# Designing a nanobody for a DUF6907 domain protein, one step at a time

## The site and its problem

What must a binder offer a surface that is both acidic and greasy? The target is a DUF6907 domain-containing protein from Streptomyces. At the site studied here, the acids D26, E29, D58 and E59 lie close to the aromatic rings of W56 and Y66, with nonpolar I31 and F51 also in the site. Target arginines R28, R62 and R69 are mixed in, so positive charge on the binder can meet attraction or repulsion within a short distance.

The binder is a nanobody, a single antibody domain that makes most of its contacts through three loops, CDR1, CDR2 and CDR3. Both chains are numbered sequentially, so the numbers don't follow antibody schemes.

Every structure and every verdict on binding below is computed, not measured at the bench. Whether any of these designs really binds is unknown.

Target sequence: MQNNVPPPCARLDGQCTGEHCGDRGDPREPIHHGPEHGLNVSFADHPLIPFQLTQWEDEQPRLTVYAGRVWPDLTVAQVDELLVAFDQYTGALRVAREHLARAAAEDDAGRFVARHFPQISAFLTSEREREAGR

Starting nanobody, the first running best: EVQLVESGGGLVQPGGSLRLSCVGSGRISNFIATGWYRQAPGQEPEFLARIRKSGKLIYADSVKGRFTISRDLAKSTVYLQMDYLKPEDTAVYYCNALLPGTFEEAWGQGTQVTVSS

Modelled complex:
Amino acid sequence: MQNNVPPPCARLDGQCTGEHCGDRGDPREPIHHGPEHGLNVSFADHPLIPFQLTQWEDEQPRLTVYAGRVWPDLTVAQVDELLVAFDQYTGALRVAREHLARAAAEDDAGRFVARHFPQISAFLTSEREREAGR
Amino acid sequence: EVQLVESGGGLVQPGGSLRLSCVGSGRISNFIATGWYRQAPGQEPEFLARIRKSGKLIYADSVKGRFTISRDLAKSTVYLQMDYLKPEDTAVYYCNALLPGTFEEAWGQGTQVTVSS
Repeated sequence: MQNNVPPPCARLDGQCTGEHCGDRGDPREPIHHGPEHGLNVSFADHPLIPFQLTQWEDEQPRLTVYAGRVWPDLTVAQVDELLVAFDQYTGALRVAREHLARAAAEDDAGRFVARHFPQISAFLTSEREREAGR
Repeated sequence: EVQLVESGGGLVQPGGSLRLSCVGSGRISNFIATGWYRQAPGQEPEFLARIRKSGKLIYADSVKGRFTISRDLAKSTVYLQMDYLKPEDTAVYYCNALLPGTFEEAWGQGTQVTVSS
């Protein structure tokens, strides 16, 4: 079984997987996404409150959070497990917040260049299109 | 496993209207995007409209002003209202979604729309 390694992608502060952008994405509406994180507990078959960094190319980067499911009644042991999972979740969310902040700053700089230095922006767009093979 | 089911197609006269529905299994509020494509015989599929998770609407120039995408999250349904239909709108219409987490696409089986006198 061969792994199909996506090309590198610098979007989202280096968190973009490359799986759905460039040659692997829809060239008319490109989107970038990072890995999915969530609360991982043994009593749920999918991560609870999952999130990932996302960016449509025509928008600012975002943290996308998915709606959860109905929570079961929990035993003491399950509450203990959930507390550990929350600690890990909060850590991942803090890391994601820092990535989001840096990605947003980089995107703001690019929009500033496009607005105030259009010849530079046109050159950079042309280079990106040539490198993507469009 | 996400499934999408289109309905509402049929035969309509030029100038008429149809509303297509796409019912999705699972929570469509989590879909990264949901949209509509069409394919006429012997042609490549054509993008028509998309609604992003945020609610932002994207339309192809060819249908802007005539087609309206919307959704009802409580019914897990996305709609395509098609007005002022023309014979060139004749095609099979497909619902499509970009799924959370994996960002894989899901496609419906399609519904036929025929615009003819």

## Step 1: R27S, R52V, I58F, G101D

Problem: Four mutations touch all three loops: R27S in CDR1, R52V and I58F in CDR2, and G101D in CDR3. Can the interface absorb them together?

Solution: No; the set is predicted to weaken binding sharply, and the starting design stays the running best. There, binder R52 forms salt bridges with target E29, D58 and E59 and lies against W56. R27 hydrogen-bonds to the backbone of G68, I58 touches E29, and the backbone of G101 hydrogen-bonds to Q52 and Y66. The variant has no reliable modelled pose, so its new contacts are unknown. A likely factor is that valine has no charge to offer three acids, though four changes at once leave the blame shared.

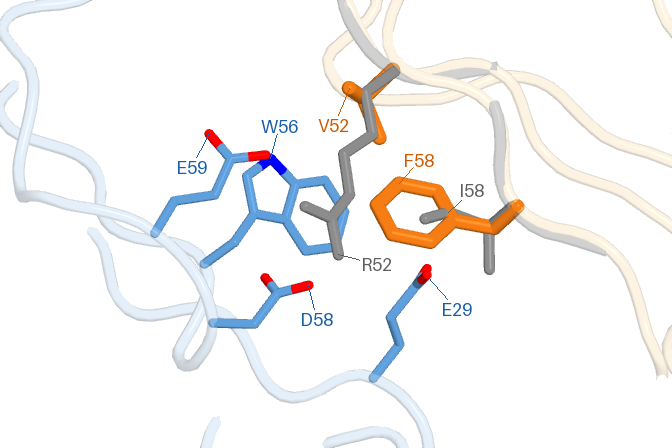
Close-up of R52V and I58F laid onto the earlier design's pose, with the old side chains gray, the new ones orange, and target residues E29, W56, D58 and E59 blue. Here and below, any dashes link polar atoms that lie close in one sampled model; a bond that most other predictions lack is treated as absent in the text.

## Step 2: A33W, R50K, K53Y, E104L

Problem: A33W adds a large ring in CDR1, R50K swaps one positive side chain for another in CDR2, K53Y trades charge for an aromatic ring, and E104L removes a charge in CDR3. Does more bulk help?

Solution: This combination is predicted to weaken binding by a wide margin, so none of it is kept. In the running best, small A33 sits against W56, R50 pairs with D26 and E29, and K53 lies along T64 and Y66 while its side chain hydrogen-bonds to the backbone of V65. E104 only grazes H20. The model can't place the variant with confidence. Tryptophan is far larger than alanine, so crowding near W56 is a plausible cause, but not an isolated one.

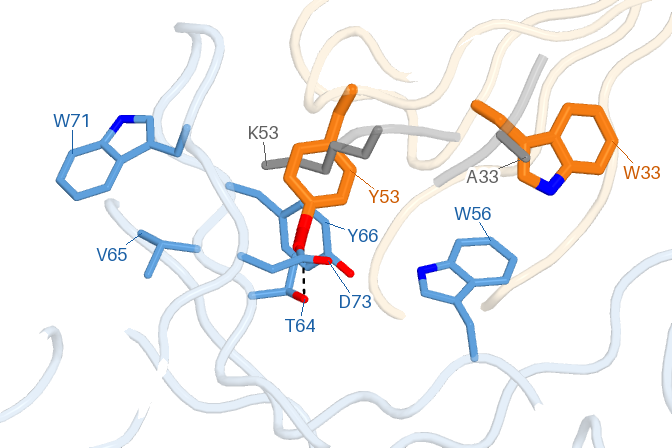
Close-up of K53Y and A33W, with target residues W56, T64, V65, Y66, W71 and D73.

## Step 3: R52P, P100S

Problem: R52P puts a rigid, uncharged residue in CDR2, and P100S puts a small polar one in CDR3. Can the site do without the originals?

Solution: Binding is again predicted to weaken greatly, and the running best is unchanged. R52 gives up its salt bridges with E29, D58 and E59, while P100 gives up its contact with the ring of Y66. Proline can't replace arginine's charge, which probably matters beside three acids. No dependable pose emerges, so the share owed to P100S can't be read.

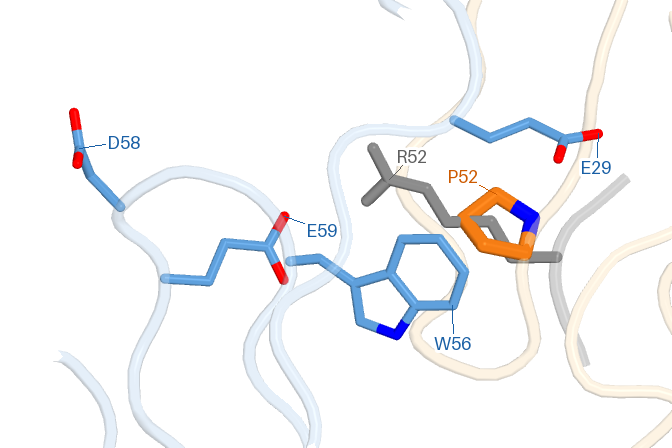
Close-up of R52P, with target residues E29, W56, D58 and E59.

## Step 4: K53R, I58L

Problem: Both mutations are conservative and both lie in CDR2. K53R keeps the positive charge, and I58L keeps a nonpolar side chain of the same size. Do such close relatives change anything?

Solution: Hardly; the pair is predicted to leave binding about the same, and the running best stands. R53 repeats what K53 does, touching T64 and Y66 and hydrogen-bonding to the backbone of V65. L58 still rests on E29. Elsewhere, T102 gains a backbone hydrogen bond to H20 and R50 loses some packing on E29. The like-for-like chemistry fits the flat result.

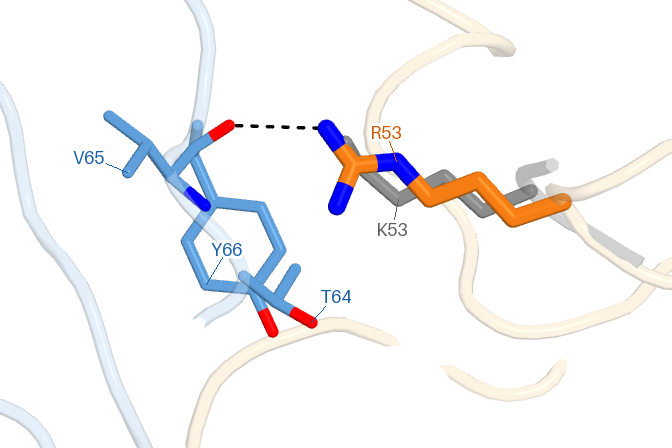
Close-up of K53R, with target residues T64, V65 and Y66.

## Step 5: I32V, R52V

Problem: I32V trims a nonpolar side chain slightly in CDR1, and R52V replaces the CDR2 arginine with a nonpolar residue. Does this lighter pair hold on?

Solution: It doesn't; the two together are predicted to weaken binding severely and are dropped. I32 touches W56 and Y66, and valine is similar in kind but a little smaller. R52 is the more drastic loss on paper, since valine can't form its salt bridges with E29, D58 and E59. That is an inference, because the variant lacks a trustworthy pose and the mutations aren't tested apart.

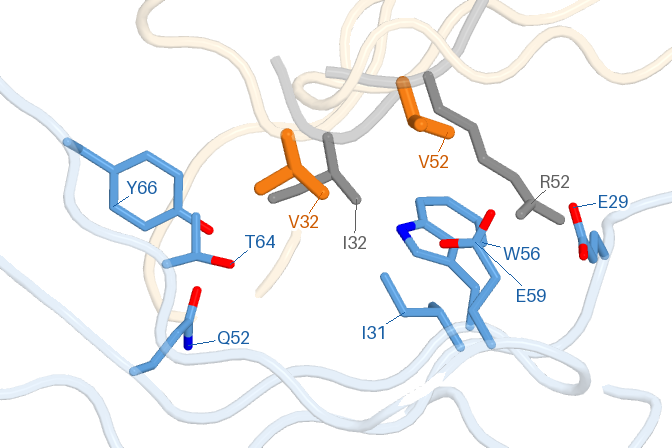
Close-up of I32V and R52V, with target residues E29, I31, Q52, W56, E59, T64 and Y66.

## Step 6: I58E, G101R

Problem: I58E places a negative charge in CDR2, and G101R places a long positive side chain in CDR3 where there was none. How does the site take two new charges?

Solution: Badly, by the prediction: the pair is expected to weaken binding a great deal, and the running best remains. I58 sits against E29, so a glutamate there would probably meet like charge. G101 contributes backbone hydrogen bonds to Q52 and Y66, and it isn't known whether these survive, as the modelled pose is unreliable. Either mutation could be responsible.

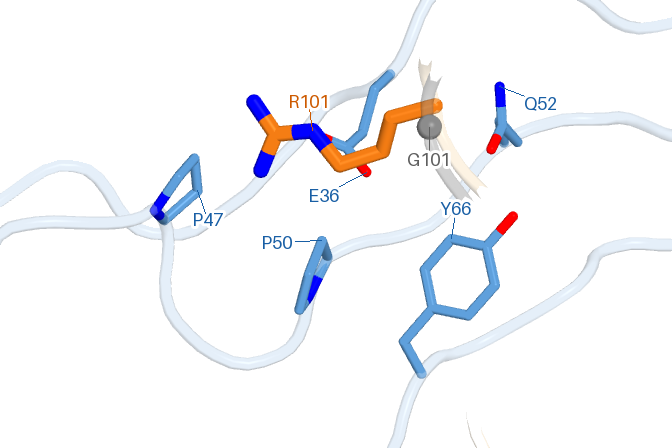
Close-up of G101R laid onto the earlier design's pose, with target residues E36, P47, P50, Q52 and Y66.

## Step 7: R27S, K53R, S54R, I58L

Problem: K53R and I58L return, now joined by R27S in CDR1 and S54R in CDR2. Does moving a positive charge from one loop to another matter?

Solution: It seems to; the set is predicted to strengthen binding, and all four mutations enter the running best. R54 gains a salt bridge with E59, where S54 had no steady contact, although it also lies near the like charge of R62. S27 loses R27's contacts with A67 and G68. R53 keeps its bond to the backbone of V65, and L58 reaches R28 as well as E29. Since K53R and I58L alone change little, the gain points to R27S, S54R or their combination, with the new salt bridge a reasonable explanation.

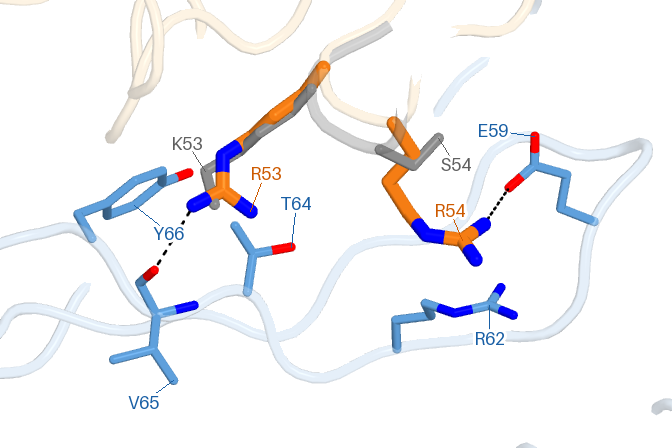
Close-up of K53R and S54R, with target residues E59, R62, T64, V65 and Y66.

## Step 8: R52Y, P100M

Problem: R52Y offers an aromatic ring in CDR2, and P100M offers a longer, flexible nonpolar chain in CDR3. Can a ring stand in for the arginine?

Solution: Apparently not in this pairing, which is predicted to weaken binding heavily; neither mutation is kept. R52 both touches W56 and pairs with E29, D58 and E59. Tyrosine might keep the first role, but it has no positive charge for the second. P100 touches Y66, and what M100 does is unknown because the model settles on no firm pose.

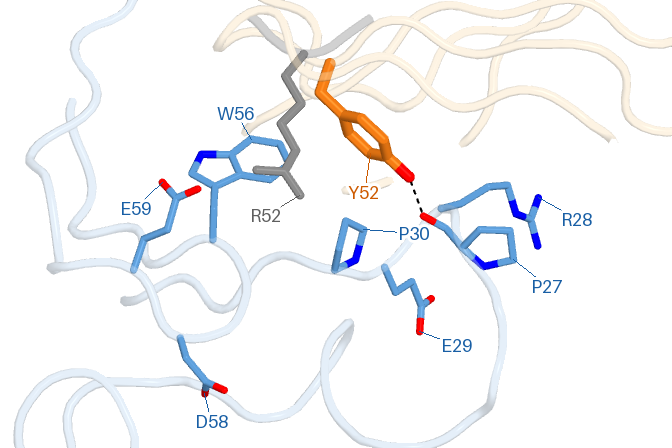
Close-up of R52Y, with target residues P27, R28, E29, P30, W56, D58 and E59.

## Step 9: N30F, P100F

Problem: Two phenylalanines arrive together, N30F in CDR1 and P100F in CDR3. Is the site greasy enough to use them?

Solution: The prediction says yes: the pair is expected to strengthen binding and joins the running best. P100 touches only Y66, whereas F100 reaches E36, P50, F51, Q52, T64 and Y66. F30 still meets Y66 but gives up N30's hydrogen bond to the backbone of A67. F103 also gains contacts with Q52 and T54, while I32 loses Y66. The broad new nonpolar contact of F100 probably helps, though the two mutations aren't separated.

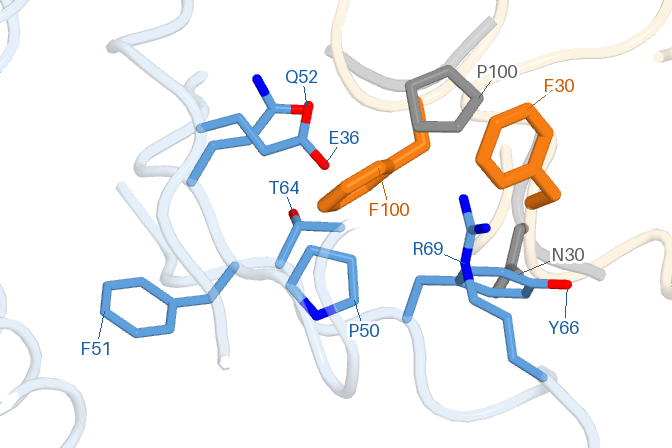
Close-up of P100F and N30F, with target residues E36, P50, F51, Q52, T64, Y66 and R69.

## Step 10: F30Y, R52F, R54L, K56V

Problem: F30Y adds a hydroxyl to the CDR1 ring, while R52F, R54L and K56V strip three positive charges from CDR2. Can nonpolar surface replace charge here?

Solution: The four together are predicted to weaken binding drastically, leaving the running best alone. R52 pairs with E29, D58 and E59, R54 with E59, and K56 with D58. None of the replacements can form a salt bridge, which likely costs a great deal against so many acids. No credible pose is available to show what the new side chains do.

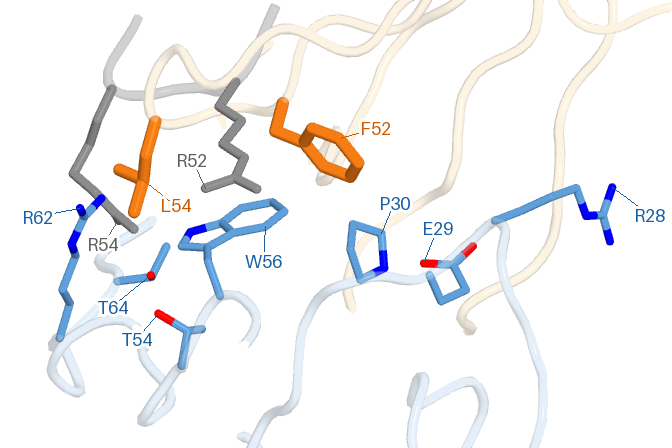
Close-up of R52F and R54L, with target residues R28, E29, P30, T54, W56, R62 and T64.

## Step 11: R52L, R54Q

Problem: Only two CDR2 arginines change this time, R52L to a nonpolar chain and R54Q to a neutral polar one. Is a smaller loss of charge tolerable?

Solution: Even this is predicted to weaken binding strongly, and both arginines stay. Leucine can't pair with E29, D58 and E59 as R52 does. Glutamine may still hydrogen-bond, but it can't make R54's salt bridge with E59, even if it eases the repulsion from R62. Lost charge is the simplest reading, with no solid pose to check it against.

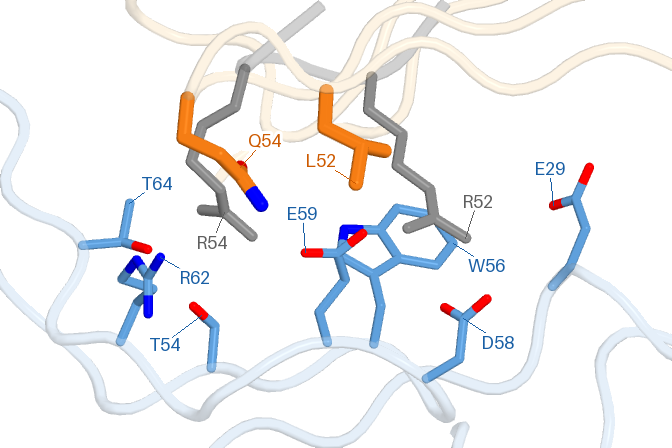
Close-up of R52L and R54Q, with target residues E29, T54, W56, D58, E59, R62 and T64.

## Step 12: F30H, R54S, L58I, F100P

Problem: R54S, L58I and F100P restore starting residues, and F30H puts a polar ring in CDR1. How much do the newer side chains matter?

Solution: Together, these mutations are predicted to weaken binding markedly, far below the running best, which is retained. Here the new contacts can be read. P100 keeps only Y66 of F100's six partners, S54 has no steady contact in place of the salt bridge with E59, and H30 shifts from Y66 to G68. I58 still rests on E29. The shrunken nonpolar contact at position 100 is a likely contributor, alongside the missing charge at 54.

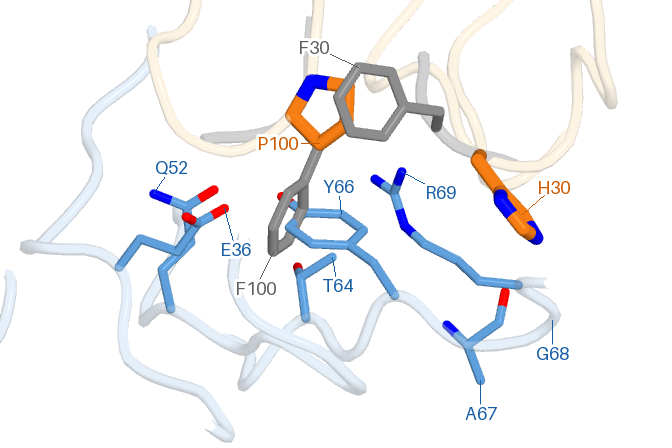
Close-up of F100P and F30H, with target residues E36, Q52, T64, Y66, A67, G68 and R69.

## Step 13: S29N, E104R

Problem: S29N slightly enlarges a polar side chain in CDR1, and E104R reverses a charge in CDR3. Can residues at the rim make a difference?

Solution: They are predicted to strengthen binding, and both enter the running best. The contacts offer little explanation: N29 only brushes Y66, as S29 does, and R104 only brushes H20, as E104 does. The one listed gain is S27 settling against Y66. The cause stays open, and so does each mutation's share.

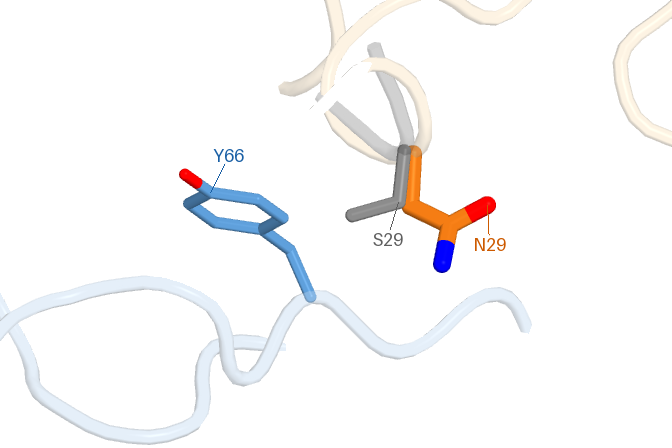
Close-up of S29N, with target residue Y66.

## Step 14: R52A, G101T

Problem: R52A cuts the CDR2 arginine back to a stub, and G101T adds a branched side chain in CDR3. Does the improved background make up for it?

Solution: It doesn't, since the pair is predicted to weaken binding profoundly and the running best holds. Alanine removes both the charge facing E29, D58 and E59 and the bulk touching W56. G101 supplies a backbone hydrogen bond to Q52, whose fate is unclear without a dependable pose. The missing charge is a sound suspect, not a proven one.

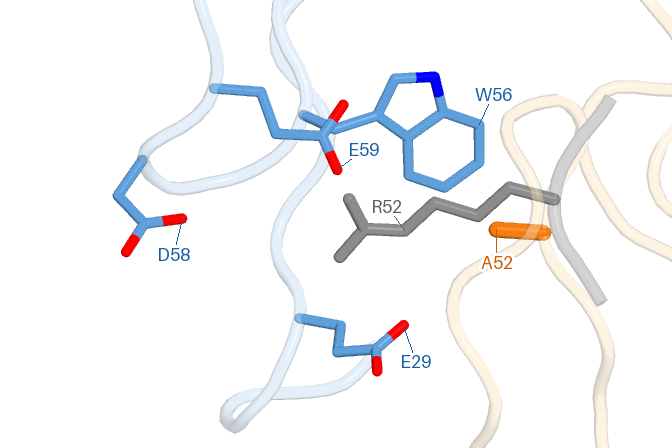
Close-up of R52A, with target residues E29, W56, D58 and E59.

## Step 15: G101S, T102N

Problem: Two neighbors in CDR3 change, with G101S adding a small hydroxyl side chain and T102N exchanging one polar residue for another. Is an extra polar contact worth having?

Solution: Not here, it seems: the pair is predicted to weaken binding substantially, and G101 and T102 remain. This is surprising on contacts alone. S101 keeps the backbone hydrogen bond to Q52 and adds a hydrogen bond to E36, while N102 grazes H20 and H33 just as T102 does. Lost are S27 on Y66, the hydrogen bond from Y37 to R28, and F103 on Q52. These losses don't fully account for so large a drop.

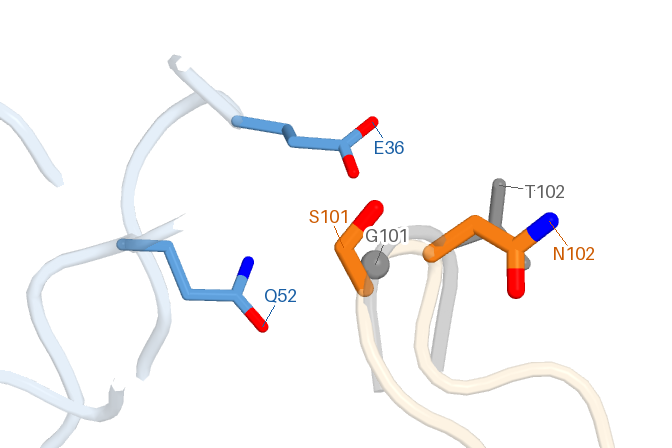
Close-up of G101S and T102N, with target residues E36 and Q52.

## Step 16: F30Y, R54Y, L58M, F100L

Problem: F30Y and R54Y bring in tyrosines, while L58M and F100L swap nonpolar side chains for others. Does keeping the general character suffice?

Solution: It falls short; the set is predicted to weaken binding by a large amount and isn't adopted. Y30 still meets Y66 and M58 still meets E29. However, L100 touches only T64 and Y66, losing E36, P50, F51 and Q52, and Y54 touches R62 without a salt bridge to E59. K56 gains a salt bridge with E59, evidently not enough to compensate. Leucine's lack of an aromatic ring may explain part of the loss.

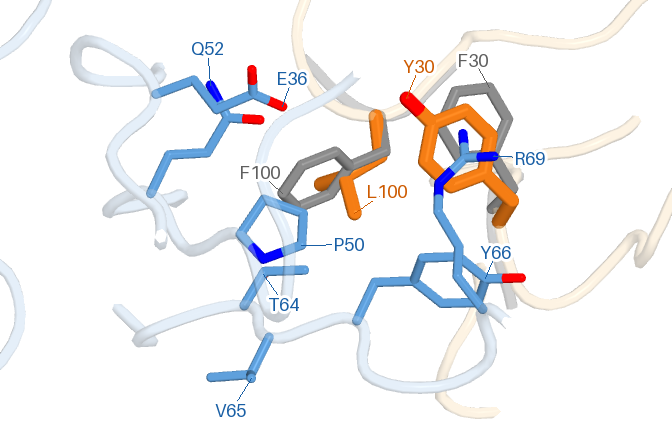
Close-up of F100L and F30Y, with target residues E36, P50, Q52, T64, V65, Y66 and R69.

## Step 17: R52M, F103I

Problem: R52M gives CDR2 a long but uncharged chain, and F103I replaces a CDR3 ring with a branched nonpolar residue. Can length and greasiness do the job?

Solution: This pair, too, is predicted to weaken binding severely, so the running best stays as it is. Methionine has reach but no charge for E29, D58 and E59. F103 touches H20, I31, H33, Q52 and T54, and isoleucine has no flat ring to cover that span. Both losses are plausible causes, and the absence of a reliable pose prevents a choice between them.

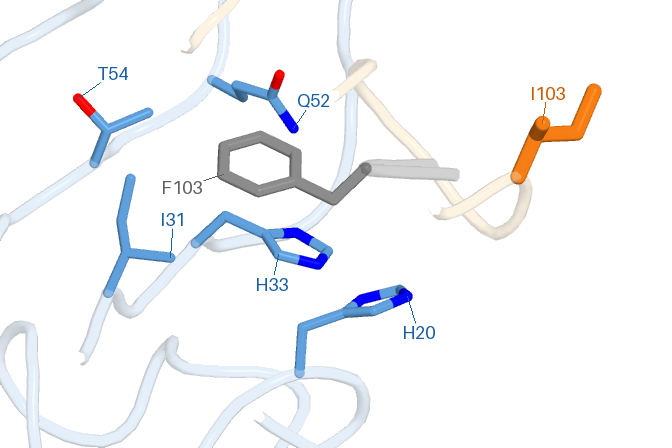
Close-up of F103I laid onto the earlier design's pose, with target residues H20, I31, H33, Q52 and T54.

## The best design overall

The overall best is the design from step 13, predicted to bind far more strongly than the start. It carries R27S, S29N, N30F, K53R, S54R, I58L, P100F and E104R.

Final nanobody: EVQLVESGGGLVQPGGSLRLSCVGSGSINFFIATGWYRQAPGQEPEFLARIRRRGKLLYADSVKGRFTISRDLAKSTVYLQMDYLKPEDTAVYYCNALLFGTFREAWGQGTQVTVSS

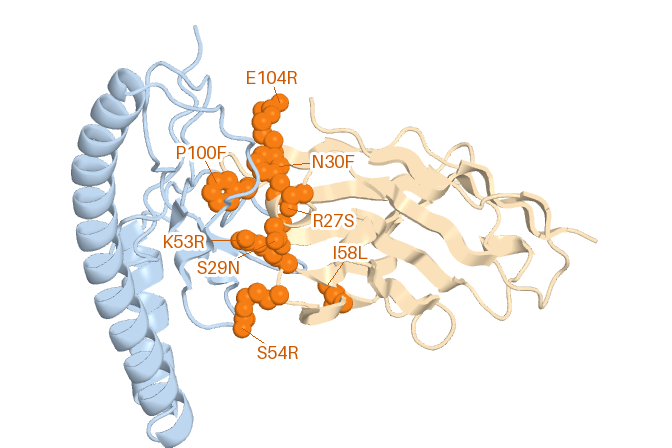
The whole final complex, with the target pale blue, the binder pale orange, and the side chains that differ from the start shown as orange spheres.

## What this target wants from a binder

Which positions carry the interface? The predictions favor a positively charged CDR2 facing the acids. R52 is central: every design that replaces it, whether with a small, nonpolar or aromatic residue, is predicted to be much weaker, though always alongside another mutation. R50 and K56 also form salt bridges, and R54 adds one to E59. Position 53 accepts lysine or arginine, while position 58 suits leucine or isoleucine; a negative charge there is best avoided.

Where does greasy surface pay? The predictions favor phenylalanine at 100, where it spans E36 to Y66, and at 103, near I31 and H33. Proline and leucine at 100 make fewer contacts and appear only in weaker sets. F30 meets Y66, and I32 and A33 meet W56, but their separate worth is untested.

What should be avoided? Trading CDR2 charge for nonpolar bulk looks costly. So does adding a side chain at G101, where aspartate, arginine, threonine and serine all appear in much weaker designs, never alone. The benefit of S29N with E104R is best treated as a prediction still lacking an explanation.